A patch of protein where oily side chains lie among charged ones poses an awkward chemical problem. A binder has to cover the nonpolar surface while leaving the nearby charges with water or a suitable partner. The target here, the very-short-patch-repair endonuclease of Corynebacterium afermentans, offers such a patch, with leucines, a valine and a tyrosine set among glutamates, arginines and lysines.

The target sequence: MRWSSTKSESPYESLLRVILRERNIVVREQMWIGRYVRPDLLWGQVAIEIDGLVKTAKKDEELAKKVSRDQLLRENWLRKQVYEVARFEPLDILRDEDACVREILELKARSGLLGEPKVPATVFRPVHGEHWRR

The starting design, an 81-residue minibinder: SKLAKILIVALENLRRLRELVAILKEKIIEALEKKGAHDKKSKKLADKLKSIIQSILEKFSEEISKVKKKLKEEEEEEEED

The predicted pose of the binder on its target:
């Protein structure tokens, strides 16, 4: 019932957060960017997304294509709001966590050149906002 | 799988504990070395404690590696190559 049963976040989100903290990188979780997007982790203007295991992709190719399209649309919307986006699979983290951290660091450096976000990140979900599927 | 979920929690907890031990190592040793600048007994204690804590950190790293390997194998079996 407690914290693990009330969230739908991947346990790999927590693992990556620990990996980053070991390197003195402190990220936020559960931050809203508009009404409809809540990246798994957020470091300034770097949104970090961890794919769930590709279990549905293994079972249904048409569902996998739809999920991939929805993910792309959401990422494009985030970039339009002046955020960099990093995306990892769980096995990326297990196989080469240092590569994951390097990508995040590169995106953080790039984000410093972008200026202010069009939609700020907030702790509470905004009442109004544009949906990313538009 | 249930095994994968157990392993990732174990991996996360082991890493959190290793980080805590590393932080405590730095704080304790810093405090002892400041004191030991004028006291050989405190310097010997700091050196001994540093060695013990380093051994503990190495054991954490060993267990983390074992759990990570097992978790990776479990995830690869569930995800077709």
């Amino acid at each position: 019932m407690r914290w693990s049963s009330t969230k739908s976040e991947s346990p790999y989100e927590s693992l990556l957060r620990v990996i980053l903290r070991e390197r003195n990188i402190v990220v936020r979780e559960q931050m809203w960017i508009g009404r409809y997007v809540r990246p798994d982790l957020l470091w300034g203007q770097v949104a970090i997304e961890i794919d769930g295991l590709v279990k549905t992709a293994k079972k249904d190719e048409e569902l996998a294509k739809k999920v991939s399209r929805d993910q792309l649309l959401r990422e494009n919307w985030l970039r339009k709001q002046v955020y960099e986006v990093a995306r990892f699979e769980p096995l990326d983290i297990l196989r080469d966590e240092d590569a994951c951290v390097r990508e995040i660091l590169e995106l953080k450096a790039r984000s410093g050149l972008l200026g202010e976000p069009k939609v700020p990140a907030t702790v509470f979900r905004p009442v109004h906002g544009e949906h990313w599927r538009r | 799988s249930k095994l994968a979920k157990i392993l990732i929690v174990a991996l996360e907890n082991l890493r959190r504990l290793r980080e805590l031990v590393a932080i405590l190592k730095e704080k304790i040793i810093e405090a002892l070395e400041k004191k030991g600048a004028h006291d050989k007994k405190s310097k010997k204690l700091a050196d001994k404690l540093k060695s013990i804590i380093q051994s503990i950190l190495e054991k954490f790293s060993e267990e983390i590696s074992k759990v990570k390997k097992k978790l990776k194998e479990e995830e690869e079996e569930e995800e077709e190559d």

Nothing here has been tested at the bench: the structures and every effect on binding are computed predictions.

The binder meets the target with two helices. The first lies along the target helix running from P11 to R23, while the second reaches the target's Y12, L91, L94, R95 and E97. Each variant carries substitutions in the binder and is compared with the template, the best design so far, which is initially the starting design.

The interaction made by the E12K+E80D variant is predicted to keep the strength of the template. Binder K12 rests against the target's S14 and V18 just as the glutamate does, suggesting that the sign of the charge matters little here. Binder position 80 makes no lasting contact either way. Elsewhere, binder E79 gains a salt bridge to target K58, while binder R16 comes near the like charge of target R21. The template stays.

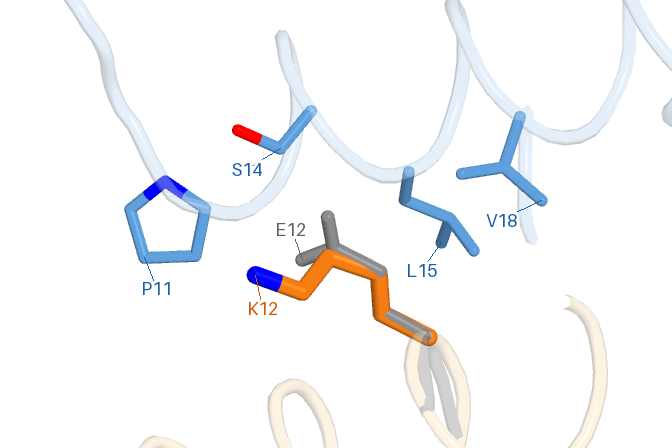
E12K, with the old side chain in gray, the new one in orange, and target P11, S14, L15 and V18 in blue. Only one of the repeated predictions is pictured each time, with dashes for its possible hydrogen bonds; only those that persist from model to model count as bonds in the text.

The binder bearing E12Q+E75L underperforms the template in the prediction. Binder Q12 trades the target's S14 and V18 for L15. On the second helix, L75 still touches target Y12, L91 and L94, but a leucine cannot make the glutamate's hydrogen bond to Y12. Either change could be responsible, and neither is kept.

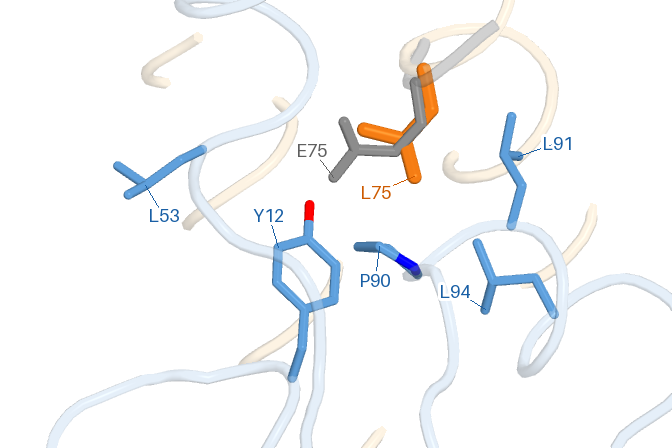
E75L near target Y12, L91 and L94.

With I8R+R18S on the binder, predicted binding is sharply down, and the complex can no longer be modelled reliably. In the template, binder I8 sits against the rings of target P11 and Y12, and binder R18 forms a salt bridge with target E22. This pair puts a charge on a nonpolar surface and removes a charge from its partner, so there are two plausible causes.

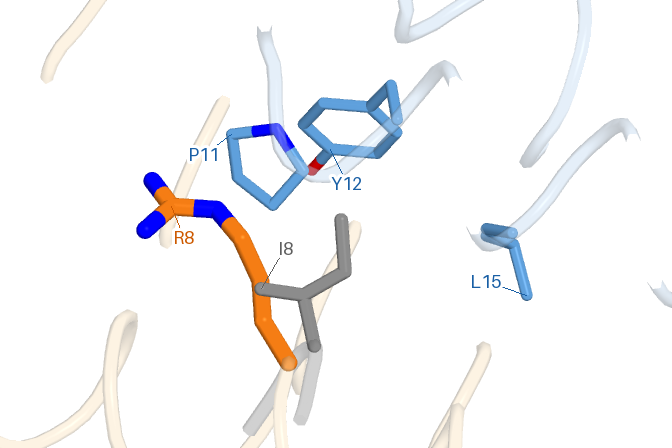
I8R, overlaid on the template's pose, with target P11, Y12 and L15.

For R16M, the computed verdict on binding is strongly unfavorable, and the binder's placement becomes uncertain. Binder R16 leans on target V18, a contact that methionine would seem well suited to make. The contacts do not explain this result.

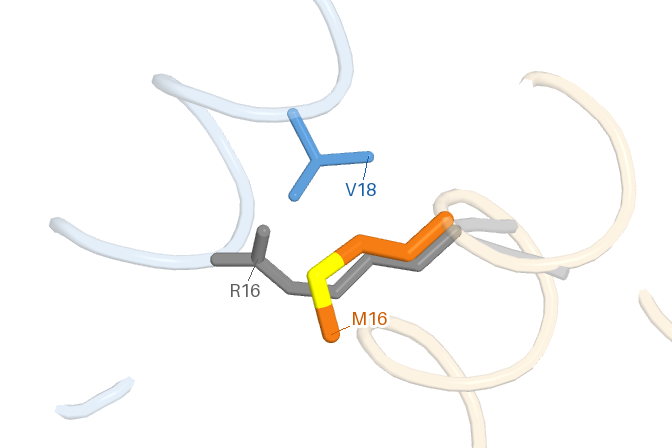
R16M, overlaid on the template's pose, beside target V18.

Relative to the template, R16E+E79D makes the predicted interaction much weaker, with no dependable docking arrangement. The pair reverses the charge of binder R16, next to target V18, and shortens binder E79, which lies near the like charge of target E89. Since replacing R16 alone is also costly, position 16 is a reasonable suspect, though E79D may contribute.

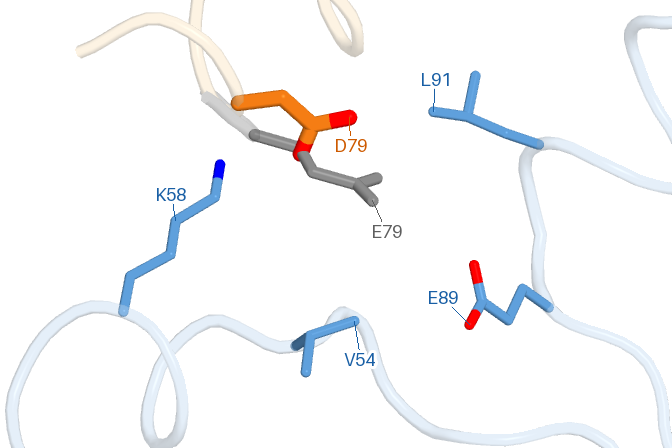
E79D, overlaid on the template's pose, with target V54, K58, E89 and L91.

The K68Y variant loses much of the template's predicted strength, and the model cannot settle on a complex. Binder K68 does two jobs, lying against target L94 and forming a salt bridge with target E97. That suits lysine, a flexible hydrocarbon chain with a positive tip. Tyrosine offers nonpolar surface too, but it probably fails to make up for the missing charge, and its stiff ring may fit poorly.

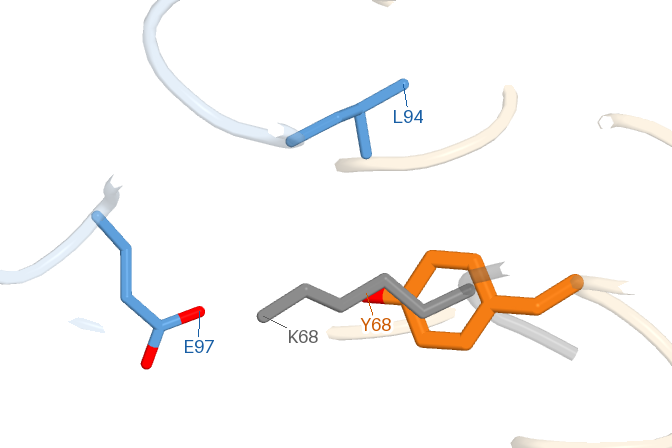
K68Y, overlaid on the template's pose, with target L94 and E97.

The binder bearing L11W+R15H is predicted to fall far short of the template and has no trustworthy pose. Binder L11 meets target L15, where tryptophan would need much more room. Binder R15 lies across target V18 and I19 and bridges to both E22 and E97, despite the nearby positive charge of target R23. Histidine is shorter and mostly neutral, so it is unlikely to do the same. Crowding, lost charge pairing or both could explain the drop.

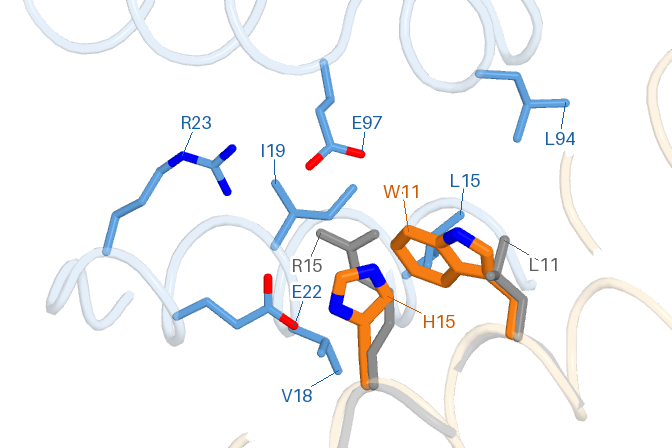
L11W+R15H, overlaid on the template's pose, with target L15, V18, I19, E22 and E97.

E12F on the binder sends predicted binding far below the template's and leaves the docking unresolved. The spot beside target S14 and V18 accepts either glutamate or lysine, both slim and flexible. A broad, rigid ring may simply be the wrong shape for it.

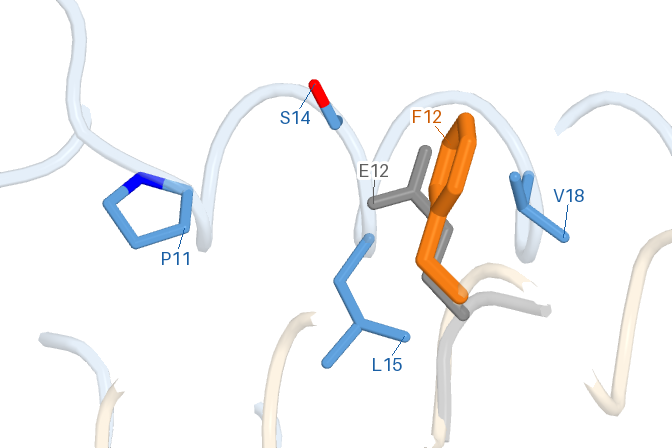
E12F, overlaid on the template's pose, with target P11, S14, L15 and V18.

Looking at R15S+E19Y, the modelled verdict is heavily unfavorable, again without a credible complex. Serine cannot reproduce the salt bridges from binder R15 to target E22 and E97, and tyrosine cannot replace the one from binder E19 to target R21. Both variants lacking R15 fare badly, which points to the arginine, although each carries a second substitution.

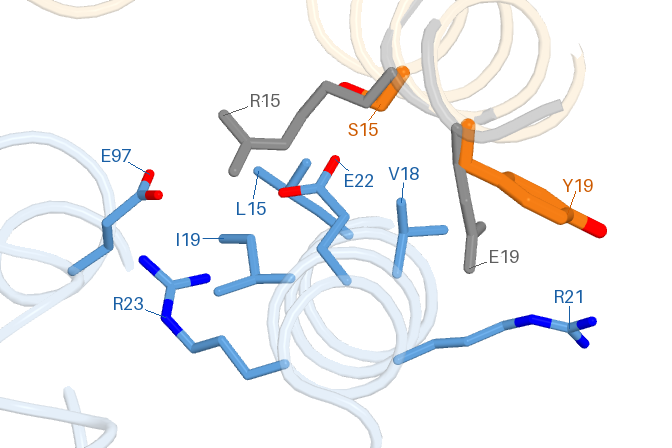
R15S+E19Y, overlaid on the template's pose, with target V18, I19, R21, E22 and E97.

Compared with the template, I8K makes the expected interaction far weaker, and the binder finds no clear seat. Here position 8 changes alone. Isoleucine gives target P11 and Y12 a compact nonpolar partner, whereas lysine would probably have to shed water from its charge to occupy that space. The same reasoning fits the variant with arginine here.

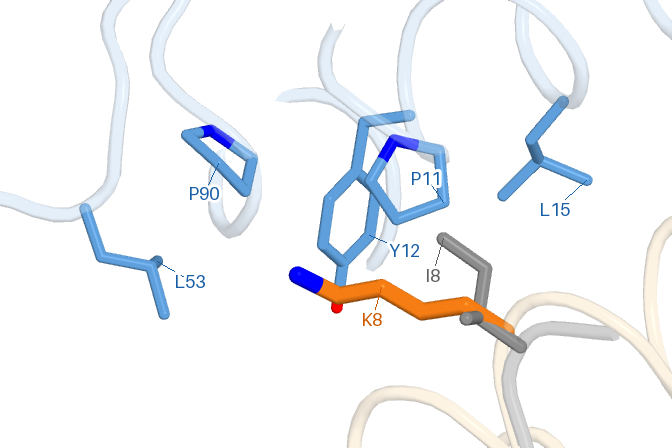
I8K, overlaid on the template's pose, with target P11, Y12 and L15.

The interaction made by the K5Q+I23Q variant is predicted to gain strength over the template. Neither original residue has a lasting contact with the target. Binder Q5 still has none, Q23 only grazes target R21, and binder E19 actually loses its salt bridge to R21. The contacts offer no good explanation, although glutamine is comfortable on an exposed helix. This variant becomes the template.

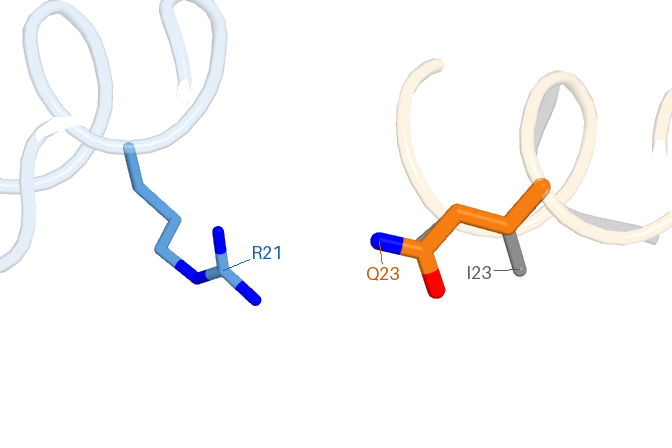
I23Q beside target R21.

The binder bearing E76D badly underperforms the new template in the model, and its position on the target is left in doubt. Binder E76 touches target L91 and R95 and forms a salt bridge with the latter. Aspartate keeps the charge but is one carbon shorter, so reach may be what matters. It is also less favorable in a helix, which could add to the cost.

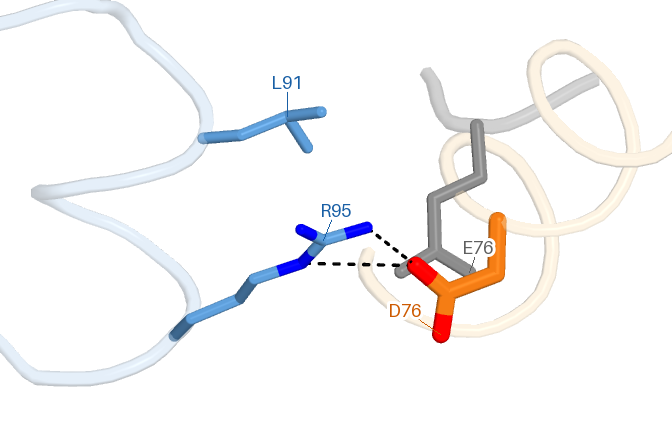
E76D with target L91 and R95.

With K72I on the binder, predicted binding is up on the template. Binder K72 lies against target L94 and R95, and I72 keeps those neighbors. Isoleucine plausibly suits the leucine and the arginine's hydrocarbon stem better, without bringing a positive charge of its own. Farther along the binder helix, E78 gains a salt bridge to target K55 and E79 settles against target V54 and K55, while E75 leaves target L94. K72I joins the template.

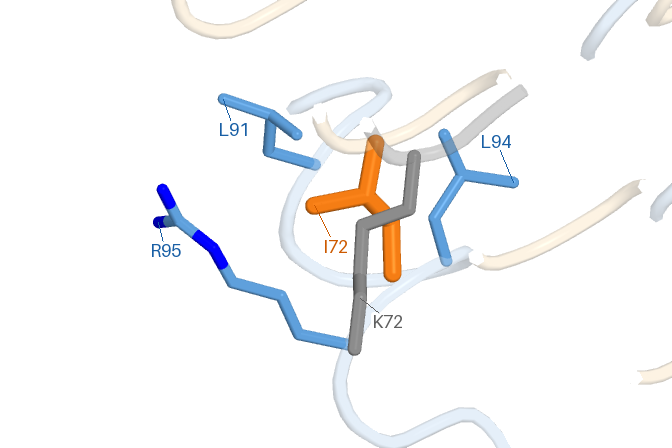
K72I with target L91, L94 and R95.

For L71E+E80N, the predicted verdict is deeply unfavorable, and no convincing complex emerges. Binder L71 makes a leucine-to-leucine contact with target L94, whereas E80 only brushes target K58. Forcing a carboxylate against a nonpolar surface is the likelier cause, though the two substitutions are not separated.

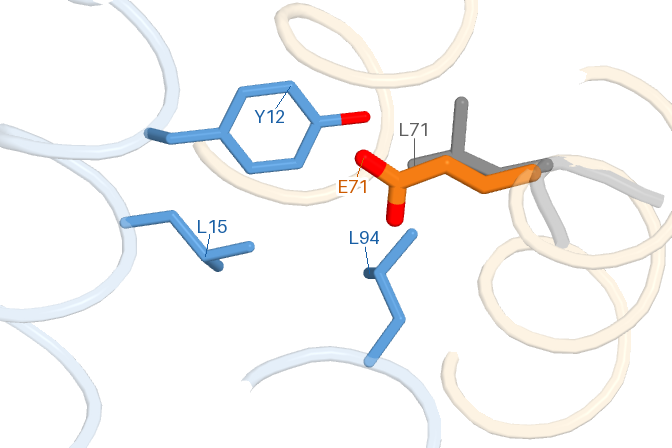
L71E, overlaid on the template's pose, with target Y12, L15 and L94.

Relative to the template, E19R+E80K makes the computed interaction neither stronger nor weaker. By now binder E19 rests against target E22. R19 touches both R21 and E22 on the target and hydrogen-bonds to the backbone of R21, but it also brings two positive charges together, so gain and cost may cancel. Binder K80 remains at the fringe of target K58. The template is unchanged.

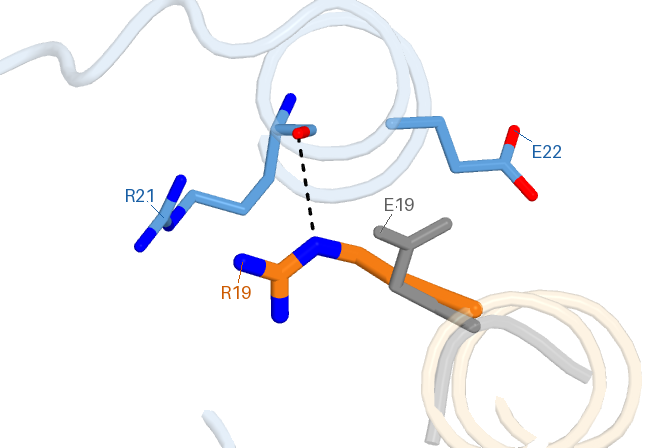
E19R with target R21 and E22.

The E75I+E79L variant holds the template's predicted strength. Binder E75 gives up its hydrogen bond to target Y12 and a salt bridge to K55, while I75 nestles among target Y12, L53 and L91. Binder E79 lies against target V54, K55, K58 and L91, with a backbone hydrogen bond to K58, but L79 merely skims L91.

Elsewhere on the binder, I72 reaches target L91, E76 loosens its packing against target L91 and R95, and E78 loses its bridge to target K55. New nonpolar contact may offset these losses. The hydrogen bond to Y12 thus looks replaceable, which cautions against blaming it alone for the E12Q+E75L result. Neither substitution is carried forward.

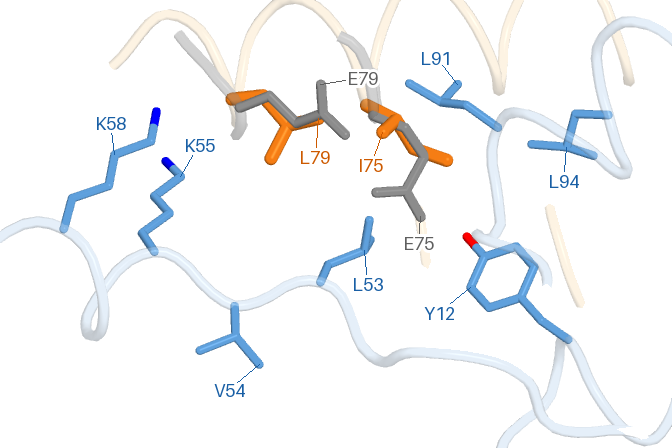
E75I+E79L with target Y12, L53, V54, K55, K58 and L91.

The binder bearing E12L+E19L is predicted to outperform the template. Binder E12 touches target S14 and V18 and hydrogen-bonds to the serine, whereas L12 lies against target P11, S14 and L15. Leucine may add nonpolar contact here without the bulk of phenylalanine. Binder L19 rests on target R21 and E22, removing a negative charge from beside that glutamate.

Binder R16 loses contact with target V18, and binder E75 packs less closely against target Y12. The credit cannot be divided between the leucines, and both enter the template.

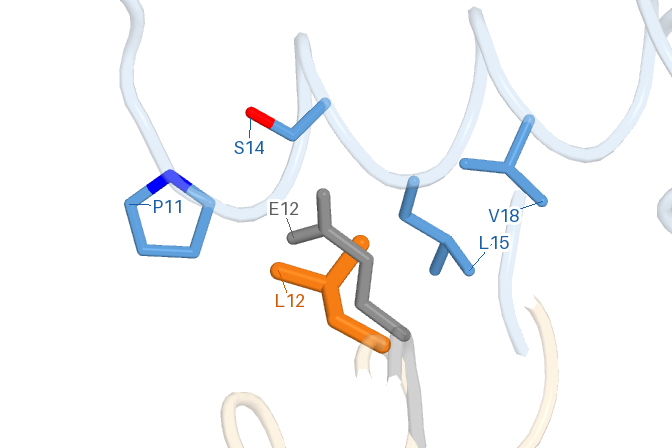
E12L with target P11, S14, L15 and V18.

E80S on the binder leaves predicted binding level with the template. Serine, like the glutamate before it, makes only glancing contact with target K58. This position, next to the end of the chain, seems to contribute little, and the template keeps E80.

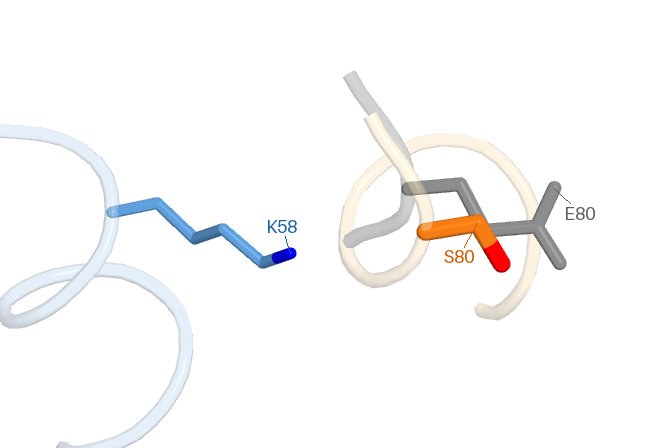
E80S near target K58.

Looking at L19D+L71M, the computed verdict on binding is unfavorable. Binder D19 hardly reaches target R21 and E22, which the leucine covers, and it returns a negative charge to the vicinity of E22. Binder M71 keeps target L94 and adds Y12, while binder L12 loses target P11. The short aspartate is a plausible culprit, but methionine could also disturb the fit. Neither is kept.

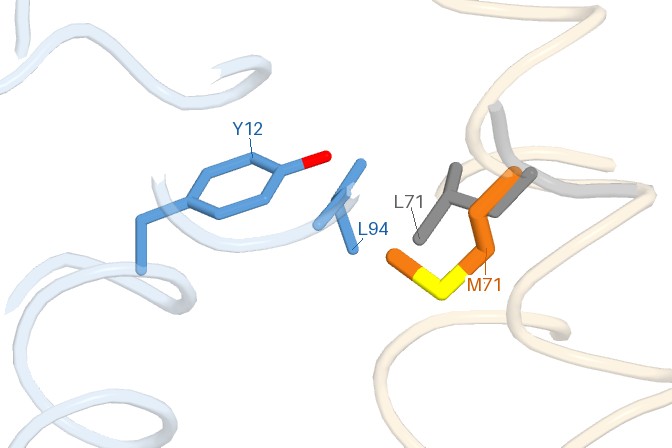
L71M with target Y12 and L94.

The best design overall is therefore the starting binder with K5Q+E12L+E19L+I23Q+K72I. It is predicted to bind far better than the start, and its interface is modelled with confidence.

Its sequence: SKLAQILIVALLNLRRLRLLVAQLKEKIIEALEKKGAHDKKSKKLADKLKSIIQSILEKFSEEISKVKKKLIEEEEEEEED

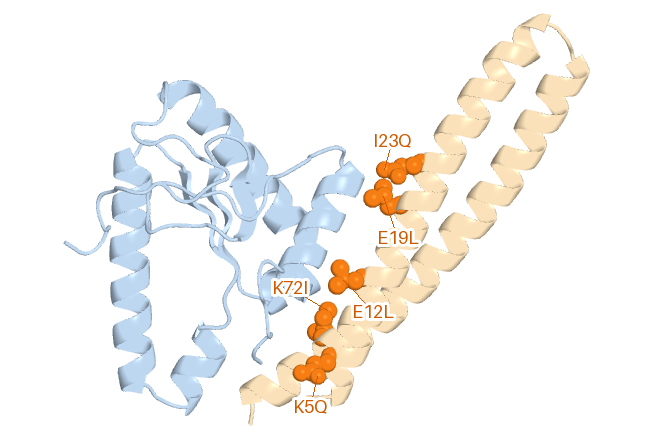
The final complex, with the target in pale blue, the binder in pale orange and the side chains that differ from the start as orange spheres.

For this target, the predictions favor a core of medium-sized aliphatic side chains. Binder I8, L11 and L12 together cover the target's P11, Y12 and L15, while binder L71 and I72 meet target L94. Leucine at binder position 19, favored together with L12, lies against target R21 and E22.

Around that core, they favor long charged side chains with matching partners: binder R15 for target E22 and E97, R18 for target E22, K68 for target E97, and E76 for target R95. Single substitutions support K68 and E76, while the evidence for R15 and R18 comes from pairs. Binder R16 is also worth keeping, for reasons the contacts do not reveal. Binder E75, E78 and E79 engage the region around target K55, although positions 75 and 79 tolerate a joint switch to nonpolar residues, and position 80 accepts several polar ones.

The predictions argue against a positive charge at binder position 8, phenylalanine at 12, tyrosine at 68 and a shortened acid at 76. Less certainly, they also disfavor tryptophan at 11, aspartate at 19 and a negative charge at 71.